# Mutating a nanobody against a DUF2285 protein

The starting design is a 124-residue nanobody that sits on a largely helical, hydrophobic surface of a DUF2285 domain-containing protein from Pseudomonadota. Every structure and effect described here is computed, and none comes from a binding measurement.

Target sequence: MLRPRLDAPIADEPPNSDQLTDYDEVHVIHYVILLDAERDRVAWEDVAREALLIDPDREPARARRAYETHLARARWMANSGWQQMLRAGGVNDLRRHAPD

Starting nanobody: QVQLQESGGGLVQAGDSLRLSCAASGRTFIEIVMGWFRQAPGKEREFVAGINWDGSSTHYADFVKGRFTISRDNVKNTVYLQMNSLKPEDTAVYYCAAVVLVRLGGGFELARYWGQGTQVTVSS

Backbone model:
């Protein structure tokens, strides 16, 4: 069973898939943070530094790319990918608490 | 431990409306997804409606066709299913489900929970 963690390793790009992935389950916290930061108009540099742990002053191209791709994945999660989390086959089926 | 508490079921006549409620309680951090499923006797449980964490995105099963509306009250951490134009075919036990980010010690766990169900019976 995968556990979301703020300190989980961040890829430069999340998997680009129409299916929910293990990476998504581990990084759902980051997706929520990215969307909240966008709504609050936080500068992308601050998000990359604090949430994605890539220093935009030292690695600006890498930080920008990671920010843009993770934000795009977070939008996909908020708009459509979340549905796969609710269905029986999409997320951690082993933790289901079926009614009696 | 998280508990989902459903309410609002009952016996109604075809064409009537009902509103179901589901409140999440316990050691939650974020209810990532909440939704409703239903199960009629002798049938498999089927998806009815779902809503994401801030209510900005919803999805409905094809059979709903505008008759049901899911919504959430962020202040009360409660999800509602407004059911209009009820048909005898809607008779089922309705279950609330949630995928929840739960705080555990120094980390989190992503887990699915179910309510105990509420009976909706629609007579012709």
């Amino acid at each position: 069973m995968l556990r979301p963690r703020l300190d989980a390793p961040i890829a430069d790009e999340p998997p680009n898939s129409d299916q929910l992935t293990d990476y998504d389950e581990v990084h759902v916290i980051h997706y929520v943070i990215l969307l909240d930061a966008e709504r609050d108009r936080v500068a992308w540099e601050d998000v990359a530094r604090e949430a994605l742990l890539i220093d935009p002053d030292r690695e600006p191209a890498r930080a920008r790319r990671a920010y843009e791709t993770h934000l795009a994945r977070a939008r996909w999660m908020a708009n459509s990918g979340w549905q796969q989390m609710l269905r029986a086959g999409g997320v951690n089926d082993l933790r289901r608490h079926a009614p009696d | 431990q998280v508990q989902l508490q459903e309410s609002g079921g009952g016996l109604v006549q075809a064409g009537d409306s009902l509103r179901l409620s589901c409140a999440a309680s316990g050691r939650t951090f974020i209810e990532i997804v909440m939704g409703w499923f239903r199960q009629a006797p002798g049938k498999e449980r089927e998806f009815v409606a779902g809503i994401n964490w801030d209510g900005s995105s919803t999805h409905y099963a094809d059979f709903v066709k505008g008759r049901f509306t899911i919504s959430r009250d962020n202040v009360k951490n409660t999800v509602y299913l407004q059911m209009n134009s009820l048909k005898p075919e809607d008779t089922a036990v309705y279950y609330c489900a949630a995928v929840v980010l739960v705080r555990l010690g120094g980390g989190f766990e992503l887990a699915r929970y179910w309510g105990q169900g509420t009976q909706v019976t629609v007579s012709s």

Residues are numbered sequentially along each chain, not by an antibody scheme. Of the nanobody's three binding loops, CDR1 lies against target V28, W82, M85 and L86. CDR2 gathers around target W82 and extends toward V32 and L35. CDR3 reaches from target P4 and I29 to the backbone of target M85, L86 and R87, while framework residues F37 and F47 rest against target L86.

Each trial mutates the best design so far and is compared with it. Mutations carry forward only when they improve on it.

## Trial 1: G50Y and L101P

Problem: What do a tyrosine in CDR2 and a proline in CDR3 do together?

Solution: Computed binding goes down sharply, and the variant has no reliable placement. Binder G50 only grazes target W82 and L86, but there may be no room for a ring there. Proline also restricts the backbone and replaces a leucine that contacts target P4 and I29.

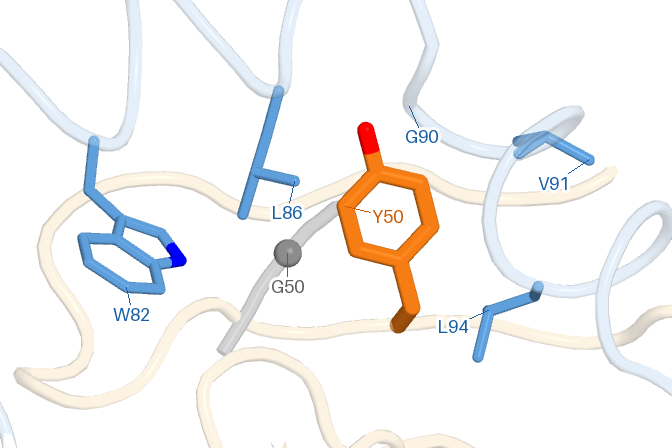
G50Y near target W82 and L86, with the old residue in gray, the new side chain in orange and target residues in blue. These views use one predicted model apiece and draw its polar contacts as dashes; the description keeps to bonds found in a majority of the models.

## Trial 2: I32V and Y113F

Problem: How does trimming a methyl group from CDR1 and a hydroxyl from CDR3 affect binding?

Solution: The variant is expected to be a weaker binder, with an uncertain pose. Binder I32 lies against target V28 and M85, which a shorter valine may reach less well. Binder Y113 has no consistent target contact, so any effect there is probably indirect.

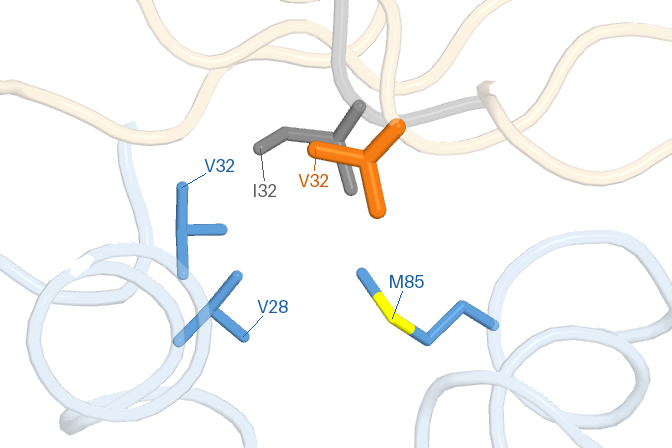
I32V beside target V28, V32 and M85.

## Trial 3: V33L and R112Y

Problem: What follows from a longer side chain in CDR1 and an aromatic replacement for a CDR3 arginine?

Solution: The pair is predicted to be strongly deleterious, and no dependable complex emerges. Binder V33 sits among target W82, M85 and L86, where leucine may be too bulky. Tyrosine is also unlikely to reproduce the hydrogen bonds from binder R112 to the backbone of target M85, L86 and R87.

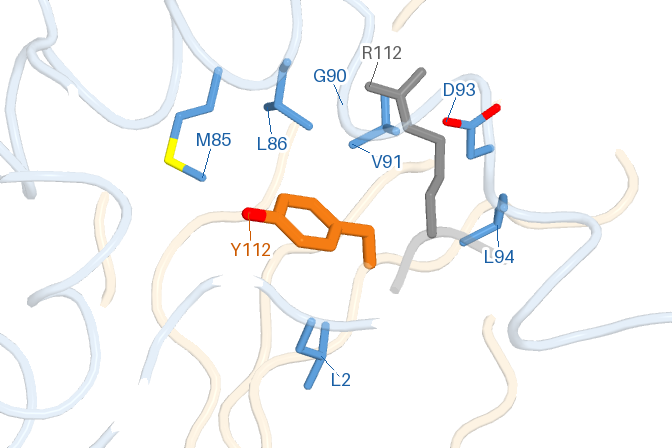
R112Y near target M85, L86 and D93.

## Trial 4: G50V, I51L and L110W

Problem: How does the design respond to three hydrophobic substitutions across CDR2 and CDR3?

Solution: They are expected to reduce affinity greatly, leaving the orientation unresolved. Binder G50 and I51 only brush target W82, whereas binder L110 fits against target P4, E25 and M85. Added bulk at 50 or 110 could crowd the interface, though the effects cannot be separated.

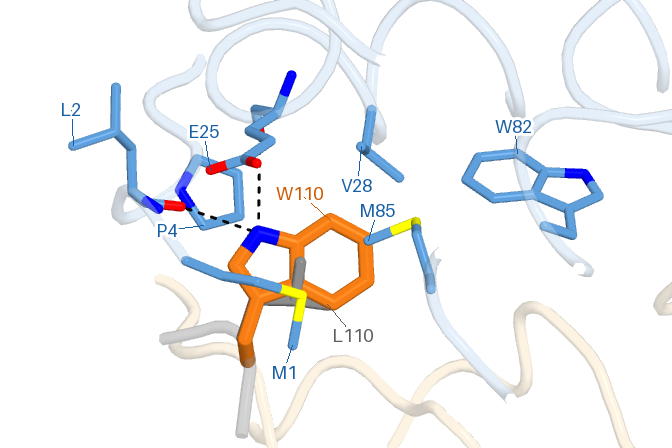
L110W among target P4, E25 and M85.

## Trial 5: I32M and A97S

Problem: What happens with a methionine in CDR1 and a serine at the base of CDR3?

Solution: Computed binding goes up, making this the best design so far. Binder M32 keeps target V28 and trades M85 for target V32, which binder I30 now also touches. Flexible methionine may suit this hydrophobic patch better than branched isoleucine. Binder residue 97 still only skims target L86, and binder R112 loses its hydrogen bond to the target M85 backbone.

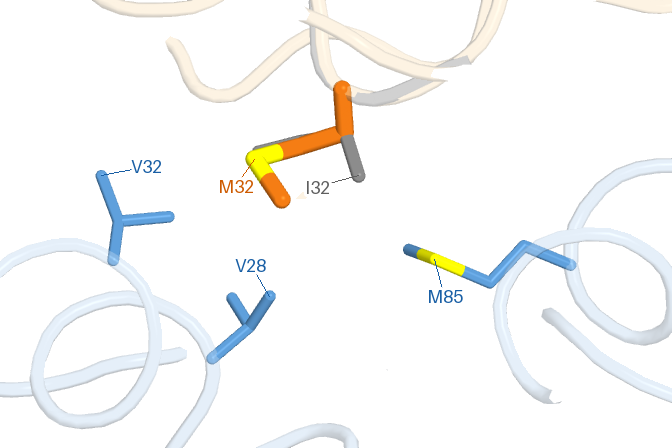
I32M with target V28, V32 and M85.

## Trial 6: L110R and R112A

Problem: What is the effect of moving an arginine two places along CDR3?

Solution: The move is predicted to be very harmful, and the pose becomes unreliable. A charge replaces binder L110, whose neighbors are the nonpolar target P4, V28 and M85. Meanwhile, alanine can neither supply the hydrogen bond from binder R112 to the target L86 backbone nor easily reach target D93.

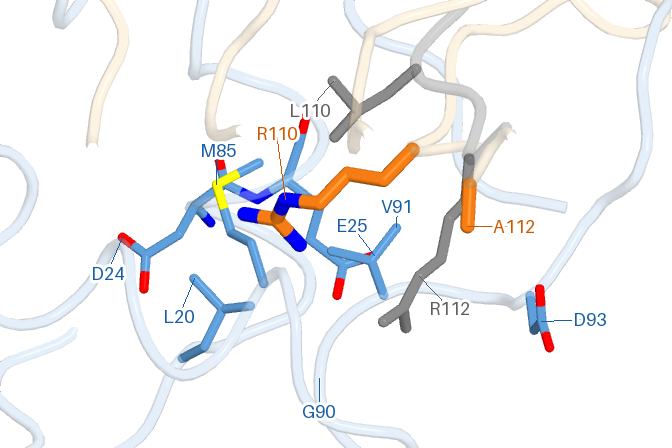
L110R and R112A laid onto the earlier design's pose, near target E25, M85 and D93.

## Trial 7: I51M and S57L

Problem: How does CDR2 fare with a methionine and a leucine?

Solution: This is expected to be a much weaker binder, without a settled pose. Binder I51 hardly meets the target, but binder S57 hydrogen-bonds to target W82 and the N79 backbone. Leucine has no hydroxyl, which makes it the likelier cause.

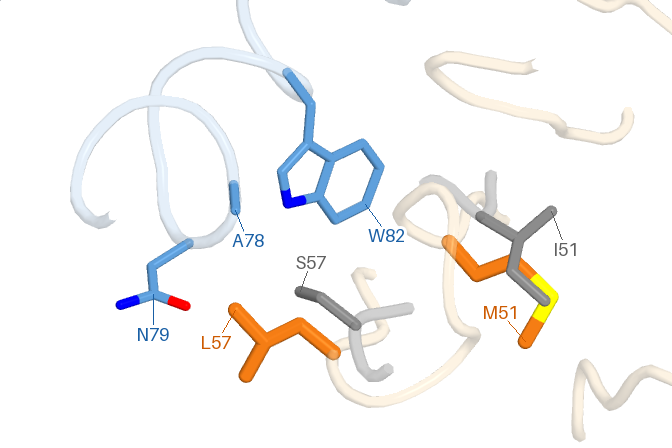
S57L and I51M near target A78, N79 and W82.

## Trial 8: I30M and R103S

Problem: What comes of another CDR1 methionine, paired with one less charge in CDR3?

Solution: The pair is expected to enhance affinity and joins the best design so far. Binder M30 touches target V32, as isoleucine did, and neither residue at binder position 103 holds a lasting contact. Binder L110 gains a backbone-to-backbone hydrogen bond with target L2 but leaves target V28, and binder M32 leaves target V32. These mixed changes do not clearly explain the gain.

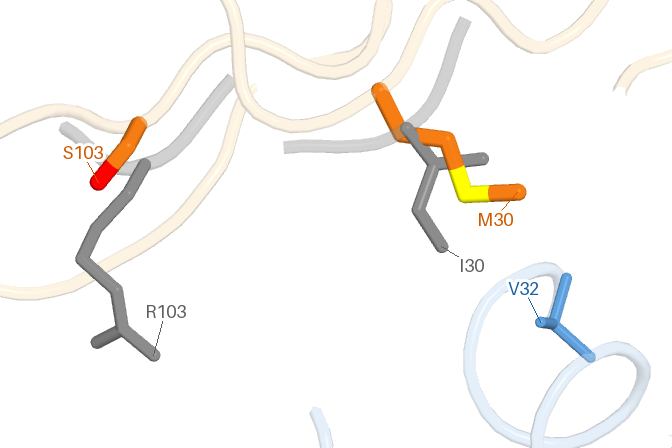
I30M and R103S, shown with target V32.

## Trial 9: V33A, S97A and A111F

Problem: What if CDR1 loses some bulk while CDR3 regains A97 and acquires a phenylalanine?

Solution: The combination is predicted to be beneficial and becomes the best design so far. Binder A33 keeps target W82 but gives up M85 and L86. Binder F37 and F47 now reach target R87, and binder W53 picks up target L35, so the smaller residue may let the surfaces settle together differently.

Binder A97 and F111 only graze the target. Binder E109 loses target M1, and the hydrogen bond between binder L110 and target L2 disappears. No single mutation can take the credit.

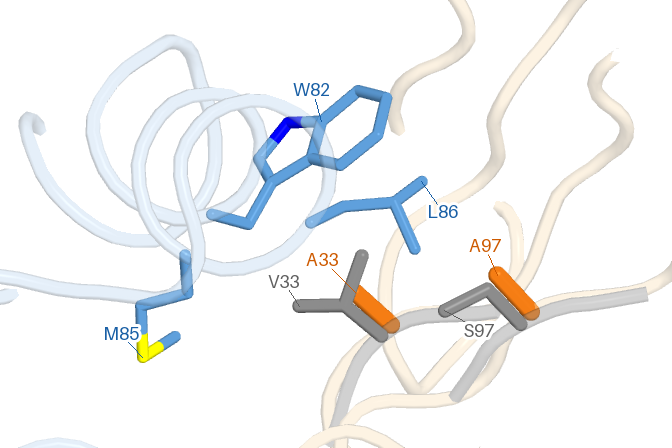
V33A and S97A near target W82, M85 and L86.

## Trial 10: A33L, G35N and L101G

Problem: What results from enlarging two CDR1 residues and removing a CDR3 side chain?

Solution: Computed binding falls steeply, and the nanobody finds no convincing position. Binder A33 faces target W82 and binder G35 lies just off target L86, so larger residues may crowd both. Glycine at binder position 101 also removes the side chain that covers target P4 and I29.

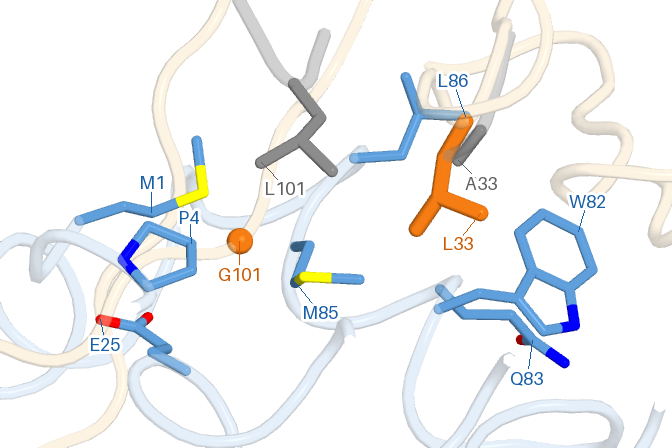
A33L and L101G laid onto the earlier design's pose, with target P4, W82, M85 and L86.

## Trial 11: S57G, T58Y and F108R

Problem: How do a glycine and a tyrosine in CDR2 combine with an arginine in CDR3?

Solution: A large reduction in affinity is expected, with no trustworthy pose. Glycine lacks the hydroxyl that binder S57 offers target N79 and W82, and arginine is a poor chemical match for target I29, the partner of binder F108. Binder T58 has little contact to lose.

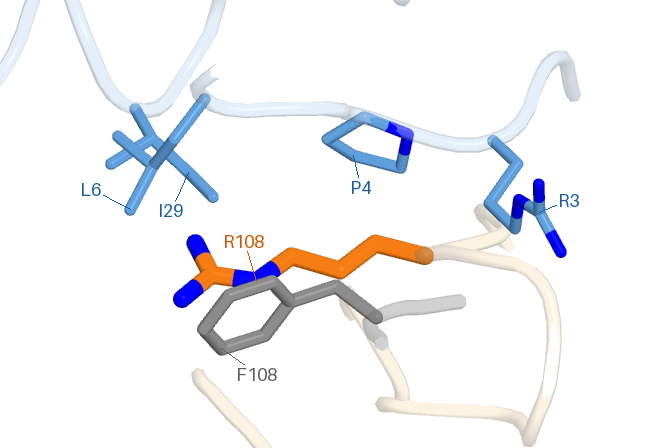
F108R laid onto the earlier design's pose, near target R3, P4, L6 and I29.

## Trial 12: H59S and V99S

Problem: What does serine do at one position each in CDR2 and CDR3?

Solution: Both together are predicted to be highly deleterious, and the binding mode is left undefined. Binder H59 leans against target W82 and Q83, and binder V99 against target M1, M85 and L86. Small, polar serines probably leave these surfaces poorly covered.

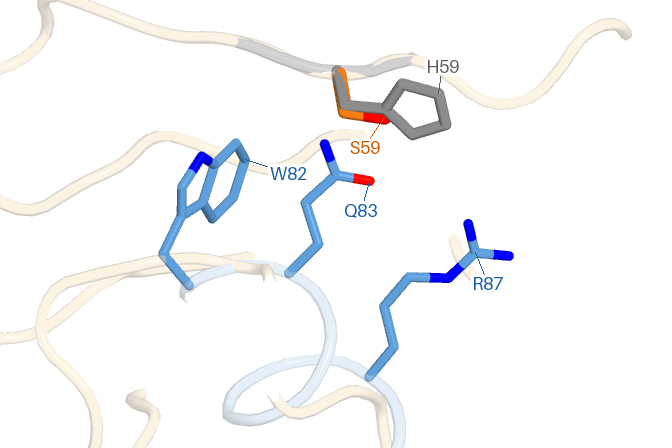
H59S laid onto the earlier design's pose, beside target W82, Q83 and R87.

## Trial 13: G50S, H59F and L101F

Problem: Where do a serine and two phenylalanines take the design?

Solution: The result is expected to be a far weaker binder, in a shifted pose. Binder S50 hydrogen-bonds to target Q83, and binder F101 trades target P4 for V28 and V32 while keeping I29. However, binder F59 loses the histidine's hold on target W82.

Binder N52 also leaves target W82, S57 loses its hydrogen bond to it, and W53 leaves target M77. The new contacts apparently cannot make up for a disturbed CDR2.

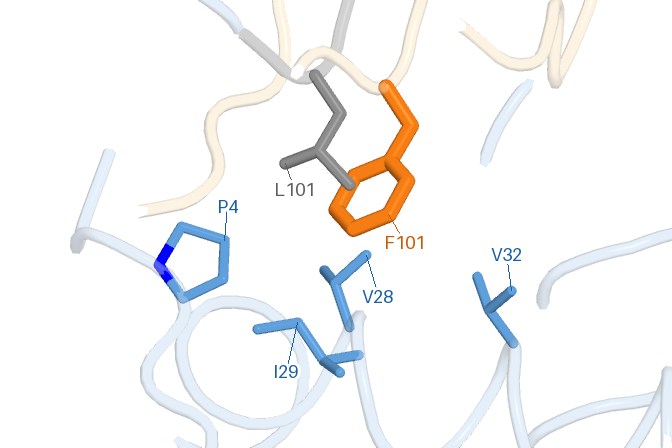
L101F with target P4, V28, I29 and V32.

## Trial 14: W53D and A97S

Problem: What happens when aspartate replaces the CDR2 tryptophan and serine returns to position 97?

Solution: Computed binding goes down by a wide margin, and the pose moves. Binder W53 spans target V32, L35, M77 and A78, whereas the small, charged D53 holds none of them. New contacts from the binder to target L94 and R95 do not compensate. Since A97S was part of an earlier gain, W53D is the likely cause.

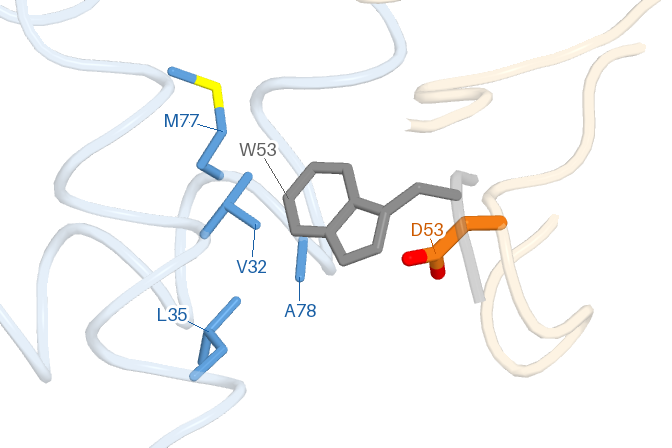
W53D facing target V32, L35, M77 and A78.

## Trial 15: S57R and F108Y

Problem: What do an arginine in CDR2 and an extra hydroxyl in CDR3 contribute?

Solution: The pair is predicted to be severely harmful. Binder R57 touches target N79 but loses the serine's hydrogen bonds to that residue's backbone and to target W82. Binder Y108 keeps target I29 and adds P4, so the contacts point mainly to position 57.

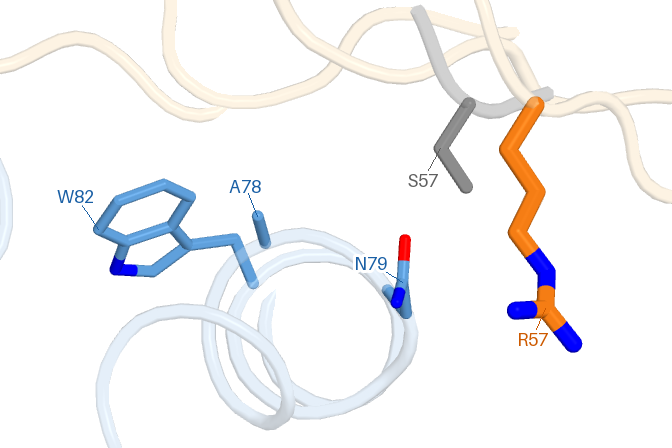
S57R beside target A78, N79 and W82.

## Trial 16: M30I and F108Y

Problem: How does the same tyrosine fare when position 30 reverts to isoleucine?

Solution: These mutations are expected to reduce affinity. Binder I30 fails to keep the methionine's contact with target V32, while binder Y108 again meets target P4 and I29. The loss is smaller than in the previous trial, which suggests that S57R did much of the damage there. The effect of F108Y alone is unknown.

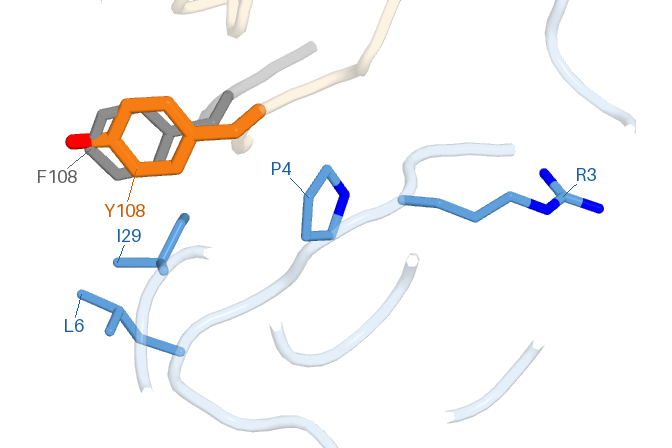
F108Y near target R3, P4, L6 and I29.

## Trial 17: G50W, N52V and F108I

Problem: What is the result of two hydrophobic substitutions in CDR2 and an isoleucine in CDR3?

Solution: Computed binding drops heavily, and no credible arrangement appears. Valine cannot make the side-chain hydrogen bond that binder N52 appears to give the target A78 backbone. Tryptophan may overfill binder position 50 beside target W82, and isoleucine may cover target I29 less well than binder F108 does.

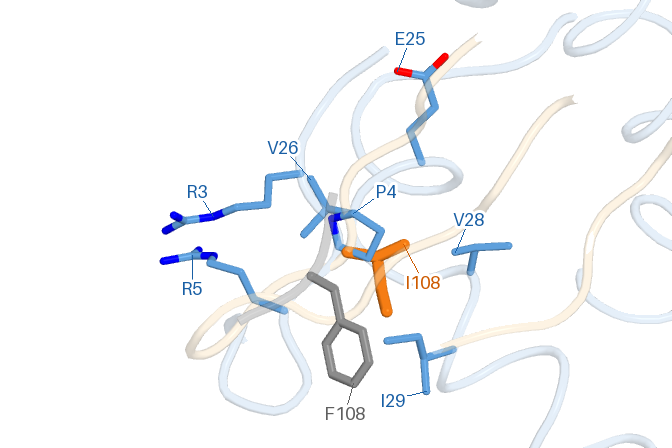
F108I laid onto the earlier design's pose, near target P4, V28 and I29.

## Trial 18: G35F, G50D and L110K

Problem: What follows when two glycines gain side chains and a CDR3 leucine becomes lysine?

Solution: The variant is expected to be a much weaker binder and cannot be placed with confidence. Binder G35 and G50 both lie near target L86, where a ring or a buried charge may fit badly. Lysine also puts a charge where binder L110 meets target M1 and P4.

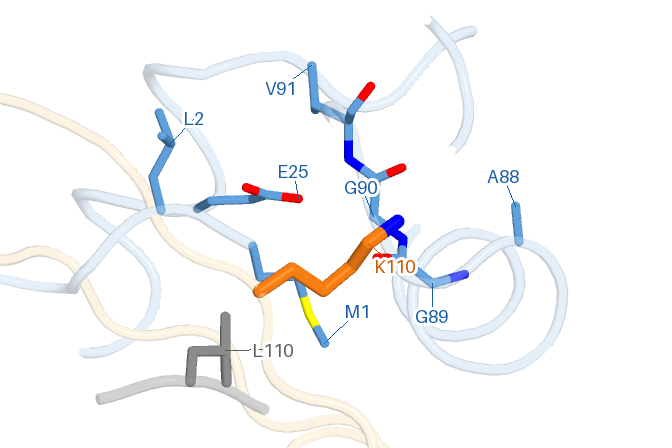
L110K laid onto the earlier design's pose, near target M1, L2 and E25.

## What this target wants from a binder

The best design overall comes from trial 9 and carries I30M, I32M, V33A, R103S and A111F. It is expected to be a much stronger binder than the start, although its predicted interface is only moderately certain.

Final nanobody: QVQLQESGGGLVQAGDSLRLSCAASGRTFMEMAMGWFRQAPGKEREFVAGINWDGSSTHYADFVKGRFTISRDNVKNTVYLQMNSLKPEDTAVYYCAAVVLVSLGGGFELFRYWGQGTQVTVSS

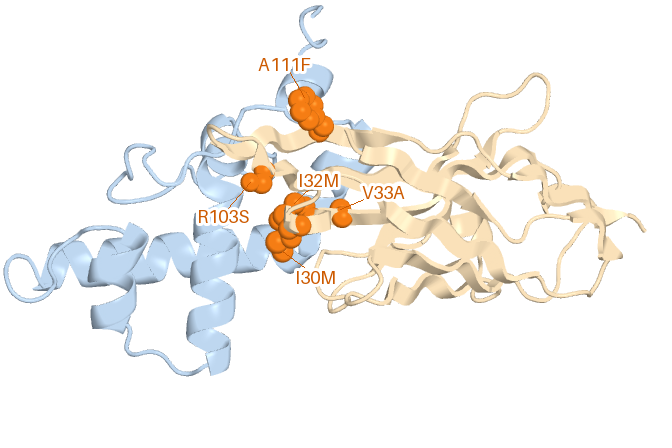
The whole final complex, with the target in pale blue, the binder in pale orange and side chains that differ from the start as orange spheres.

Because mutations always came in groups, the preferences at single positions are inferences. The predictions favor a large aromatic residue at binder position 53, covering target V32, L35, M77 and A78. Around target W82, they favor keeping binder H59 and the small polar N52 and S57, which hydrogen-bond to the backbone of target A78 and N79, respectively.

In CDR1, the favored combination has methionines at 30 and 32, against target V32 and V28, and a small residue at 33. In CDR3, it keeps hydrophobic V99, L101, F108 and L110 over target M1, P4, I29, M85 and L86. Binder R112 hydrogen-bonds to the backbone of target L86 and R87 and forms a salt bridge with target D93, while framework F37 and F47 cover the same end of that helix.

The predictions argue against charges at the binder's hydrophobic contacts, leucine at 33, and replacing S57 or R112. They also favor leaving binder G35 and G50 alone: both make little contact, yet every variant that gives either a side chain has much lower computed binding.